User: The target is a Brix domain-containing protein from an unclassified Methanolinea.

Target sequence: MTIVTTSRKPVPELRSLAKDLAFATGCRYVLRGKMGLSAIQSIDPVFLLFSLEKKDFRMQLLDHGTVQSDHLIRVEETCIRPDEMTAGLFLSNQSVYEELEPYIPVKLSGEPEGLLVFDGTRKRRYILRMVPHEA

Starting minibinder: QSRLARMKEALLEAIAQRQARGEGDPYFLQTVAEQLENGDTDEEDLEGYLEFVKIWDPELYEEYRRIRRRQ

The two are predicted to dock like this:
Amino acid sequence: MTIVTTSRKPVPELRSLAKDLAFATGCRYVLRGKMGLSAIQSIDPVFLLFSLEKKDFRMQLLDHGTVQSDHLIRVEETCIRPDEMTAGLFLSNQSVYEELEPYIPVKLSGEPEGLLVFDGTRKRRYILRMVPHEA
Amino acid sequence: QSRLARMKEALLEAIAQRQARGEGDPYFLQTVAEQLENGDTDEEDLEGYLEFVKIWDPELYEEYRRIRRRQ
């Protein structure tokens, strides 16, 4: 099981995105509140952390304190989907798929390179650009 | 009682029954319950949560429907 949380005091857009992604992947959304990372790790040592870095969002997957995946996320588009909701995260990048697949339900698809697509509540479809975060 | 209030009540009852039996994914159940107790959740949000419930915990979805039919 994997949890999804945010940095402290997330902007509303980031909170909504993280919550929708948790639902899309069947993960537990944990409201960050005032908890430190050690408290989050006590709930589950495997978690997705969404934060704001400058003007970009950042998505990190942590496993027992080791960063397994680290990307800057740019919201390319949030649109109203015309069809039934489809669960899961869709992407075409093989290396990102391999980083995430052990932890959350990702699917290789025909999405354009560098994009991550998933459905949320309120008929939203998120189209995100993923760029590797440089250490 | 509004449609939204009846939906929330039915889904919370279904969740509580599954929790009492130790059934379902406790993480997912807790996440859904927390959203239902959030005063800002409207009917459109709840419809979206039910779509995800149907996918991730179909037995919870069926219990929800069963409770709704009794209302």

Advisor: All structures and mutation effects here are inferred from computational predictions, not measured.

User: With the starting binder as the reference, how does mutating glutamate 44 to aspartate and tyrosine 49 to phenylalanine change predicted affinity?

Advisor: It probably lowers it. In the binder's third helix, the shorter Asp44 loses a salt bridge to target Arg122, while Phe49 keeps target Phe23 but loses Thr121. Either mutation could be responsible.

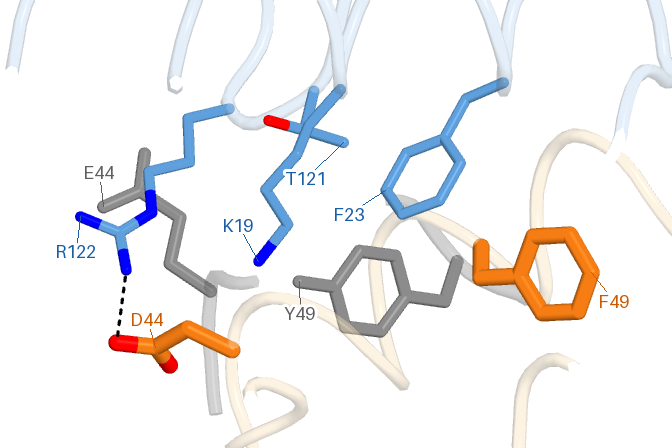
Glutamate 44 to aspartate and tyrosine 49 to phenylalanine, old side chains gray and new orange, with target Lys19, Phe23, Thr121 and Arg122 in blue. Each close-up shows one of several predicted models, with close polar atoms joined by dashes; the discussion ignores those that don't recur across predictions.

User: Would a variant with glutamate 34 to asparagine and tryptophan 56 to arginine beat the reference?

Advisor: No, it is predicted to fall far short. Binder Glu34, in the second helix, only grazes the target, whereas Trp56, in the third, hydrogen-bonds to target Phe23's backbone and covers Ala24, Thr25, Gly26 and Ala87. Losing that ring may be the cause, but the mutations come together and the variant has no reliable placement.

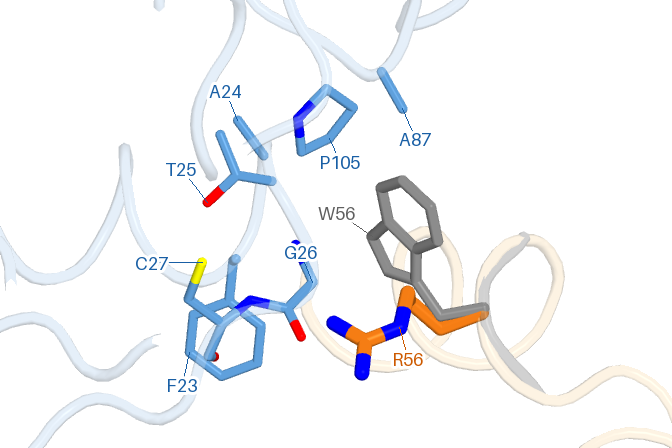
Tryptophan 56 to arginine, overlaid on the reference pose near target Phe23, Ala24, Gly26 and Ala87.

User: Is binding lost with aspartate 42 to serine?

Advisor: Yes, predicted binding declines sharply. Asp42, in a binder loop, forms a salt bridge with target Arg122 that neutral serine cannot replace, suggesting that this charge pair matters.

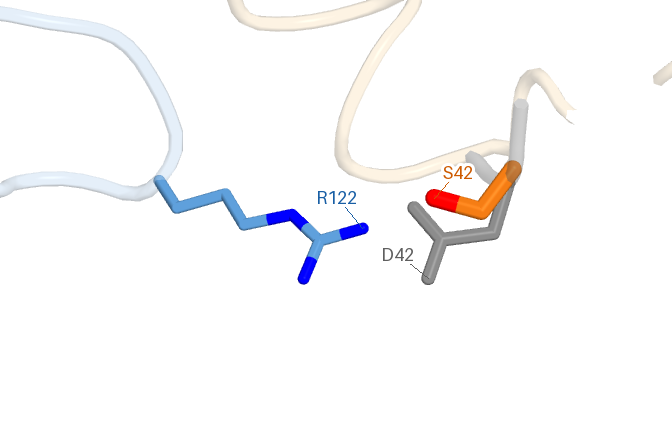
Aspartate 42 to serine beside target Arg122.

User: Does the variant with tyrosine 49 to glutamate and phenylalanine 52 to tyrosine retain less affinity?

Advisor: Yes, it is expected to retain far less. Both original third-helix rings rest on target Phe23, and binder Phe52 also meets Ala24, Met85 and Gly120. Added charge and polarity may suit this largely nonpolar patch poorly, though no dependable pose emerges to show it.

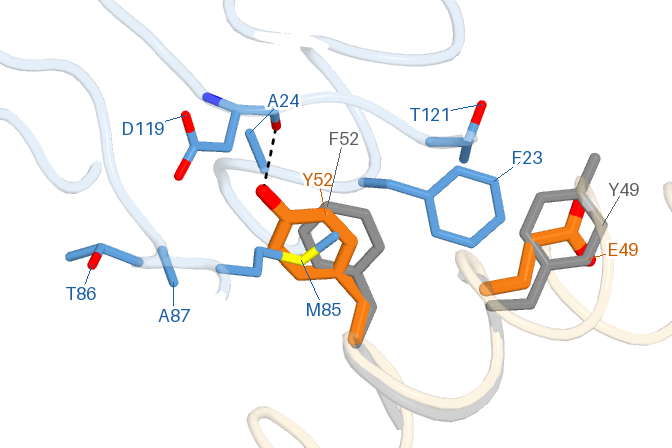
Tyrosine 49 to glutamate and phenylalanine 52 to tyrosine near target Phe23, Ala24, Met85 and Thr121.

User: How does threonine 31 to tryptophan change affinity?

Advisor: Predicted affinity drops greatly. Binder Thr31, in the second helix, sits against target Phe23 and hydrogen-bonds to Tyr29's backbone. Tryptophan is probably too bulky, and the variant cannot be placed with confidence.

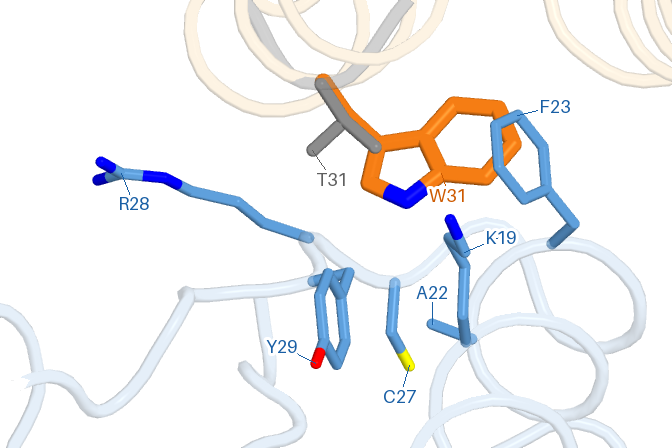
Threonine 31 to tryptophan, overlaid on the reference pose near target Phe23, Cys27 and Tyr29.

User: If threonine 31 to tyrosine were built, would it beat the reference?

Advisor: No, it is modelled as far weaker. Tyrosine reaches target Phe23 and Arg28 but gives up the backbone bond to Tyr29. Both replacements suggest this site needs a small hydrogen-bonding side chain.

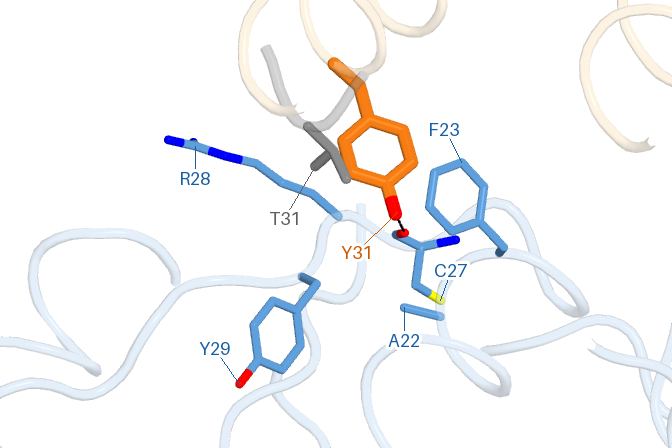
Threonine 31 to tyrosine among target Phe23, Arg28 and Tyr29.

User: Is binding lost with tyrosine 27 to lysine and tyrosine 49 to valine?

Advisor: Yes, computed binding declines. In the binder's second helix, Lys27 keeps target Met1 and turns a hydrogen bond with Asp44 into a salt bridge, but loses the ring's packing against Ile3 and Arg28. Binder Val49 retains target Phe23 without Thr121. The new charge pair apparently cannot offset the combined losses.

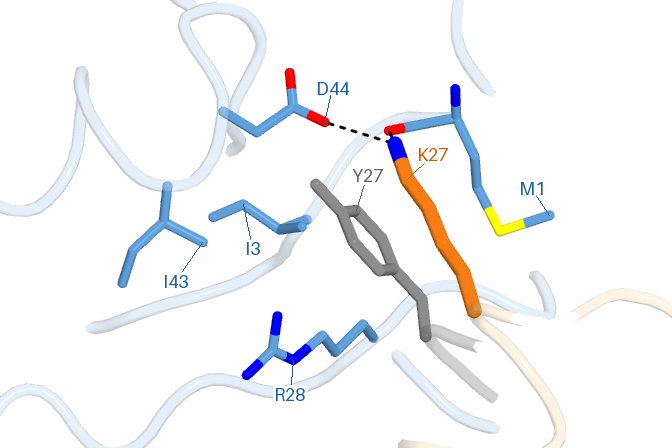
Tyrosine 27 to lysine near target Met1, Ile3, Arg28 and Asp44.

User: Does the glutamine 30 to tyrosine variant retain less affinity?

Advisor: No, it is predicted to retain about the same. This second-helix glutamine only brushes target Arg28. Tyrosine lies against it without evident benefit, so the reference stays.

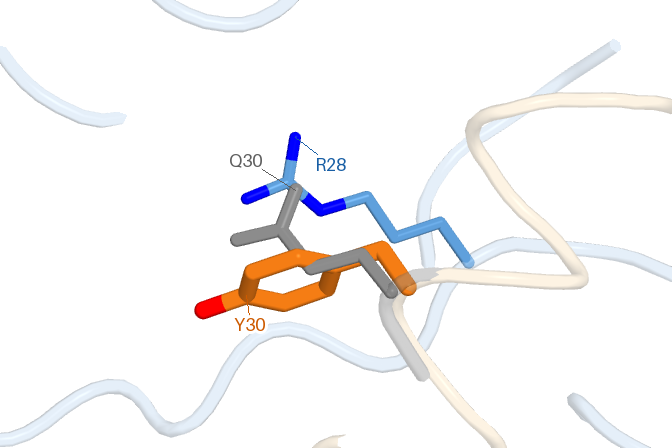
Glutamine 30 to tyrosine beside target Arg28.

User: How does glutamine 30 to glutamate change predicted affinity?

Advisor: It probably lowers it. Glutamate adds packing and a salt bridge with target Arg28, so the contacts do not explain the decline.

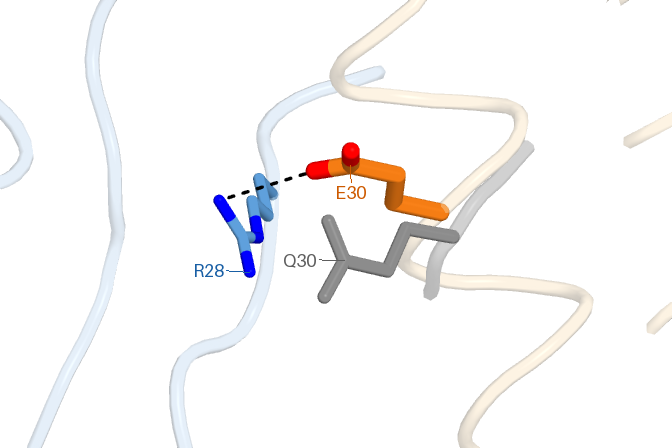
Glutamine 30 to glutamate beside target Arg28.

User: Would aspartate 25 to asparagine beat the reference?

Advisor: Most likely, yes, by prediction, and it becomes the reference. Either loop residue only skims target Met1 and Gly26, though binder Tyr27 gains contact with target Thr2. Removing the charge may help this region settle.

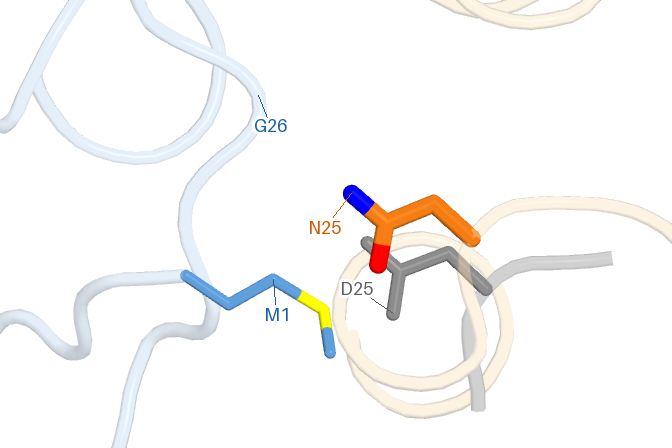
Aspartate 25 to asparagine near target Met1 and Gly26.

User: Is binding lost when the next step adds alanine 16 to glutamate and glutamate 34 to aspartate?

Advisor: No, predicted binding improves, and both carry forward. Position 16, in the first helix, makes no lasting target contact either way. Binder Glu34 pairs with target Arg28 in the current reference, while Asp34 merely grazes Tyr29. Meanwhile, binder Asn25 and Thr31 gain hydrogen bonds to the backbone of target Gly26 and Cys27, respectively. These may explain the gain, but neither mutation can be credited alone.

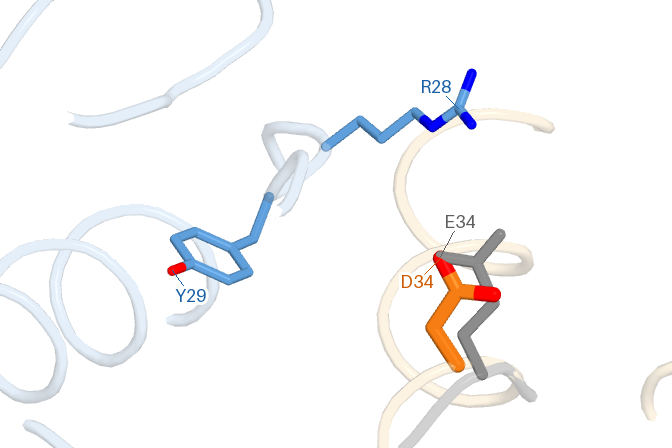
Glutamate 34 to aspartate near target Arg28 and Tyr29.

User: Does the glutamate 51 to glycine variant retain less affinity?

Advisor: No, it is predicted to hold more, and becomes the reference. This third-helix mutation removes a salt bridge to target Arg81 and most contact with Met85, which leaves the improvement unexplained.

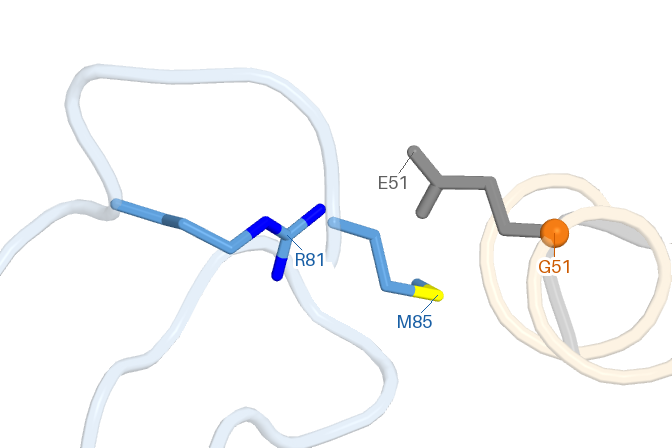
Glutamate 51 to glycine near target Arg81 and Met85.

User: How does phenylalanine 28 to leucine change affinity?

Advisor: It is expected to lower it. The second-helix ring now lies against target Gly26, which leucine scarcely reaches, and binder Thr31 loses its bond to target Cys27. The flat ring may brace neighboring contacts.

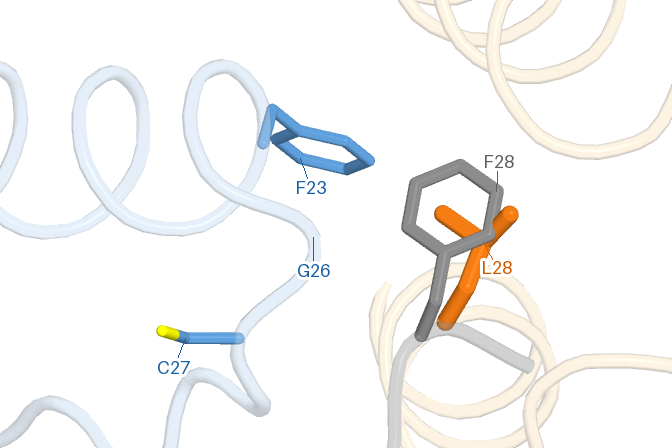
Phenylalanine 28 to leucine near target Phe23, Gly26 and Cys27.

User: If tyrosine 27 to tryptophan were built, would it beat the reference?

Advisor: No, its predicted binding falls far short. Tryptophan keeps target Met1 and Arg28 but loses Thr2, Ile3 and the hydrogen bond to Asp44. The bonds to target Gly26 and Cys27 also vanish. Tyrosine's size and hydroxyl seem to fit better than a larger ring.

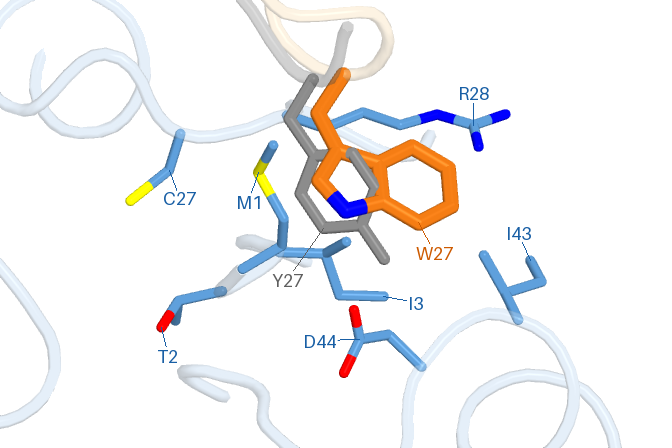
Tyrosine 27 to tryptophan among target Met1, Thr2, Ile3, Arg28 and Asp44.

User: Is binding lost with aspartate 42 to alanine and glutamate 47 to aspartate?

Advisor: Yes, modelled binding declines. Target Arg122 loses its salt bridges to binder positions 42 and 44, while third-helix position 47 loses only a faint touch on target Lys123. Given the earlier serine result, position 42 is the likelier cause, though this step does not isolate it.

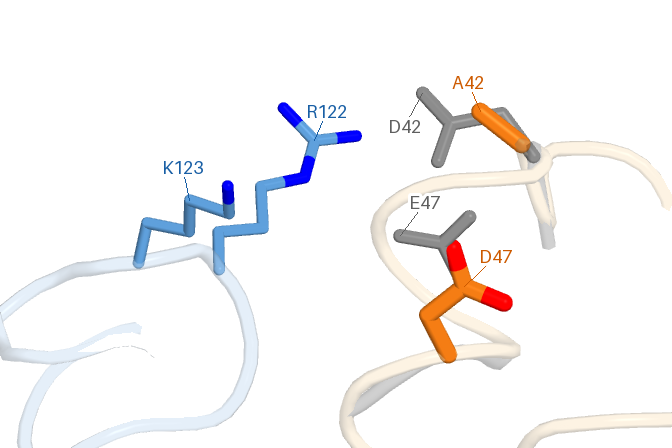
Aspartate 42 to alanine and glutamate 47 to aspartate near target Arg122 and Lys123.

User: Does the aspartate 45 to glutamate variant retain less affinity?

Advisor: Yes, it is predicted to retain less. The longer third-helix side chain keeps its salt bridge to target Arg122, adds one to Lys19 and shifts its packing from Arg122 to Thr121. However, binder Asn25, Gln30 and Phe52 lose contacts with target Gly26, Arg28 and Ala87, respectively. The extra length may nudge the binder out of position.

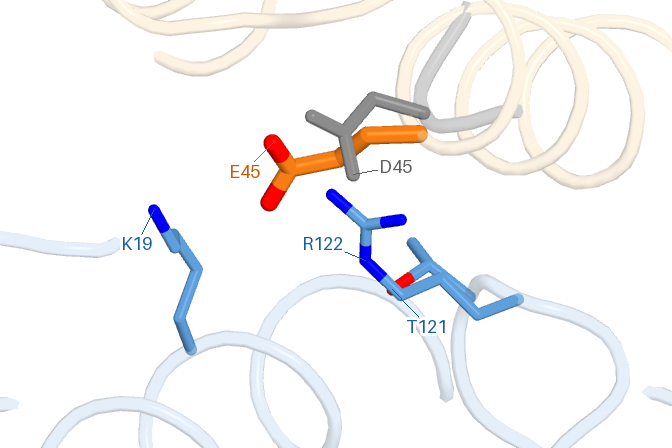
Aspartate 45 to glutamate among target Lys19, Thr121 and Arg122.

User: How does tryptophan 56 to histidine change predicted affinity?

Advisor: It probably leaves it about unchanged, and the reference keeps tryptophan. Histidine preserves the backbone bond to target Phe23 and contact with Gly26. A new bond to Ala24's backbone may compensate for lost packing on target Ala24, Thr25, Ala87 and Pro105.

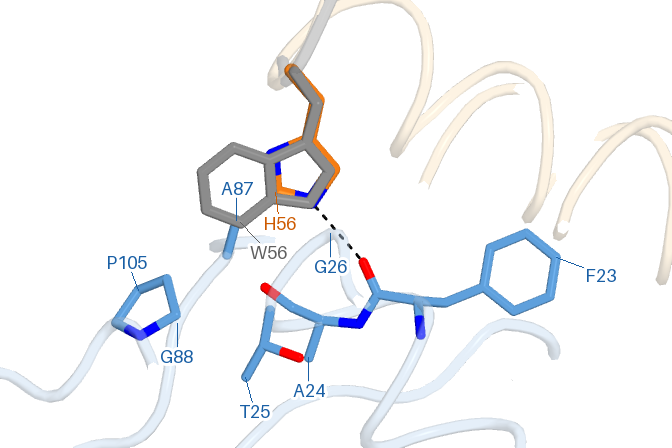
Tryptophan 56 to histidine near target Phe23, Ala24, Gly26, Ala87 and Pro105.

User: Would phenylalanine 52 to lysine beat the reference?

Advisor: No, it is expected to bind far more weakly. The ring nestles among target Phe23, Ala24, Met85, Ala87, Gly120 and Thr121. Burying a charge there is probably costly, though the variant yields no trustworthy pose.

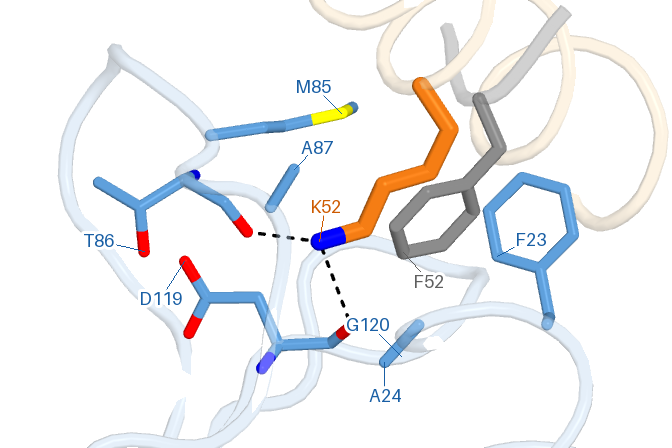
Phenylalanine 52 to lysine near target Phe23, Ala24, Met85, Ala87 and Gly120.

User: Which design is best overall?

Advisor: The one combining alanine 16 to glutamate, aspartate 25 to asparagine, glutamate 34 to aspartate and glutamate 51 to glycine. It is predicted to bind far better than the start, with a confidently modelled interface.

Final sequence: QSRLARMKEALLEAIEQRQARGEGNPYFLQTVADQLENGDTDEEDLEGYLGFVKIWDPELYEEYRRIRRRQ

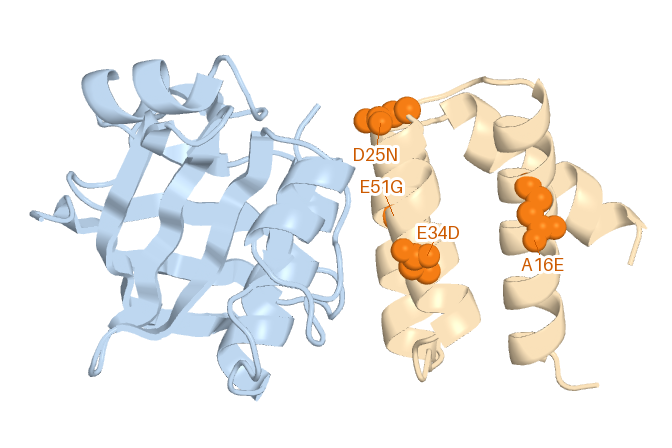
The final complex, target pale blue and binder pale orange, with side chains that differ from the start as orange spheres.

User: What does this target want from a binder?

Advisor: The predictions favor aromatic side chains around target Phe23 and Ala24: binder Tyr49, Phe52 and a hydrogen-bonding ring at 56, either tryptophan or histidine. In the second helix, they favor Tyr27 against the target's first residues and Asp44, Phe28 over target Gly26, and small Thr31 bonding to the target backbone, as neutral Asn25 does from the preceding loop. Target Arg122 is best met by the acidic cluster of binder Asp42, Glu44 and Asp45.

They disfavor large rings at binder position 31, tryptophan at 27, charge at 52 and a neutral residue at 42. Extra salt bridges are no guarantee: those added at 30 and 45 accompany weaker predicted binding, while losing one at 51 accompanies a gain.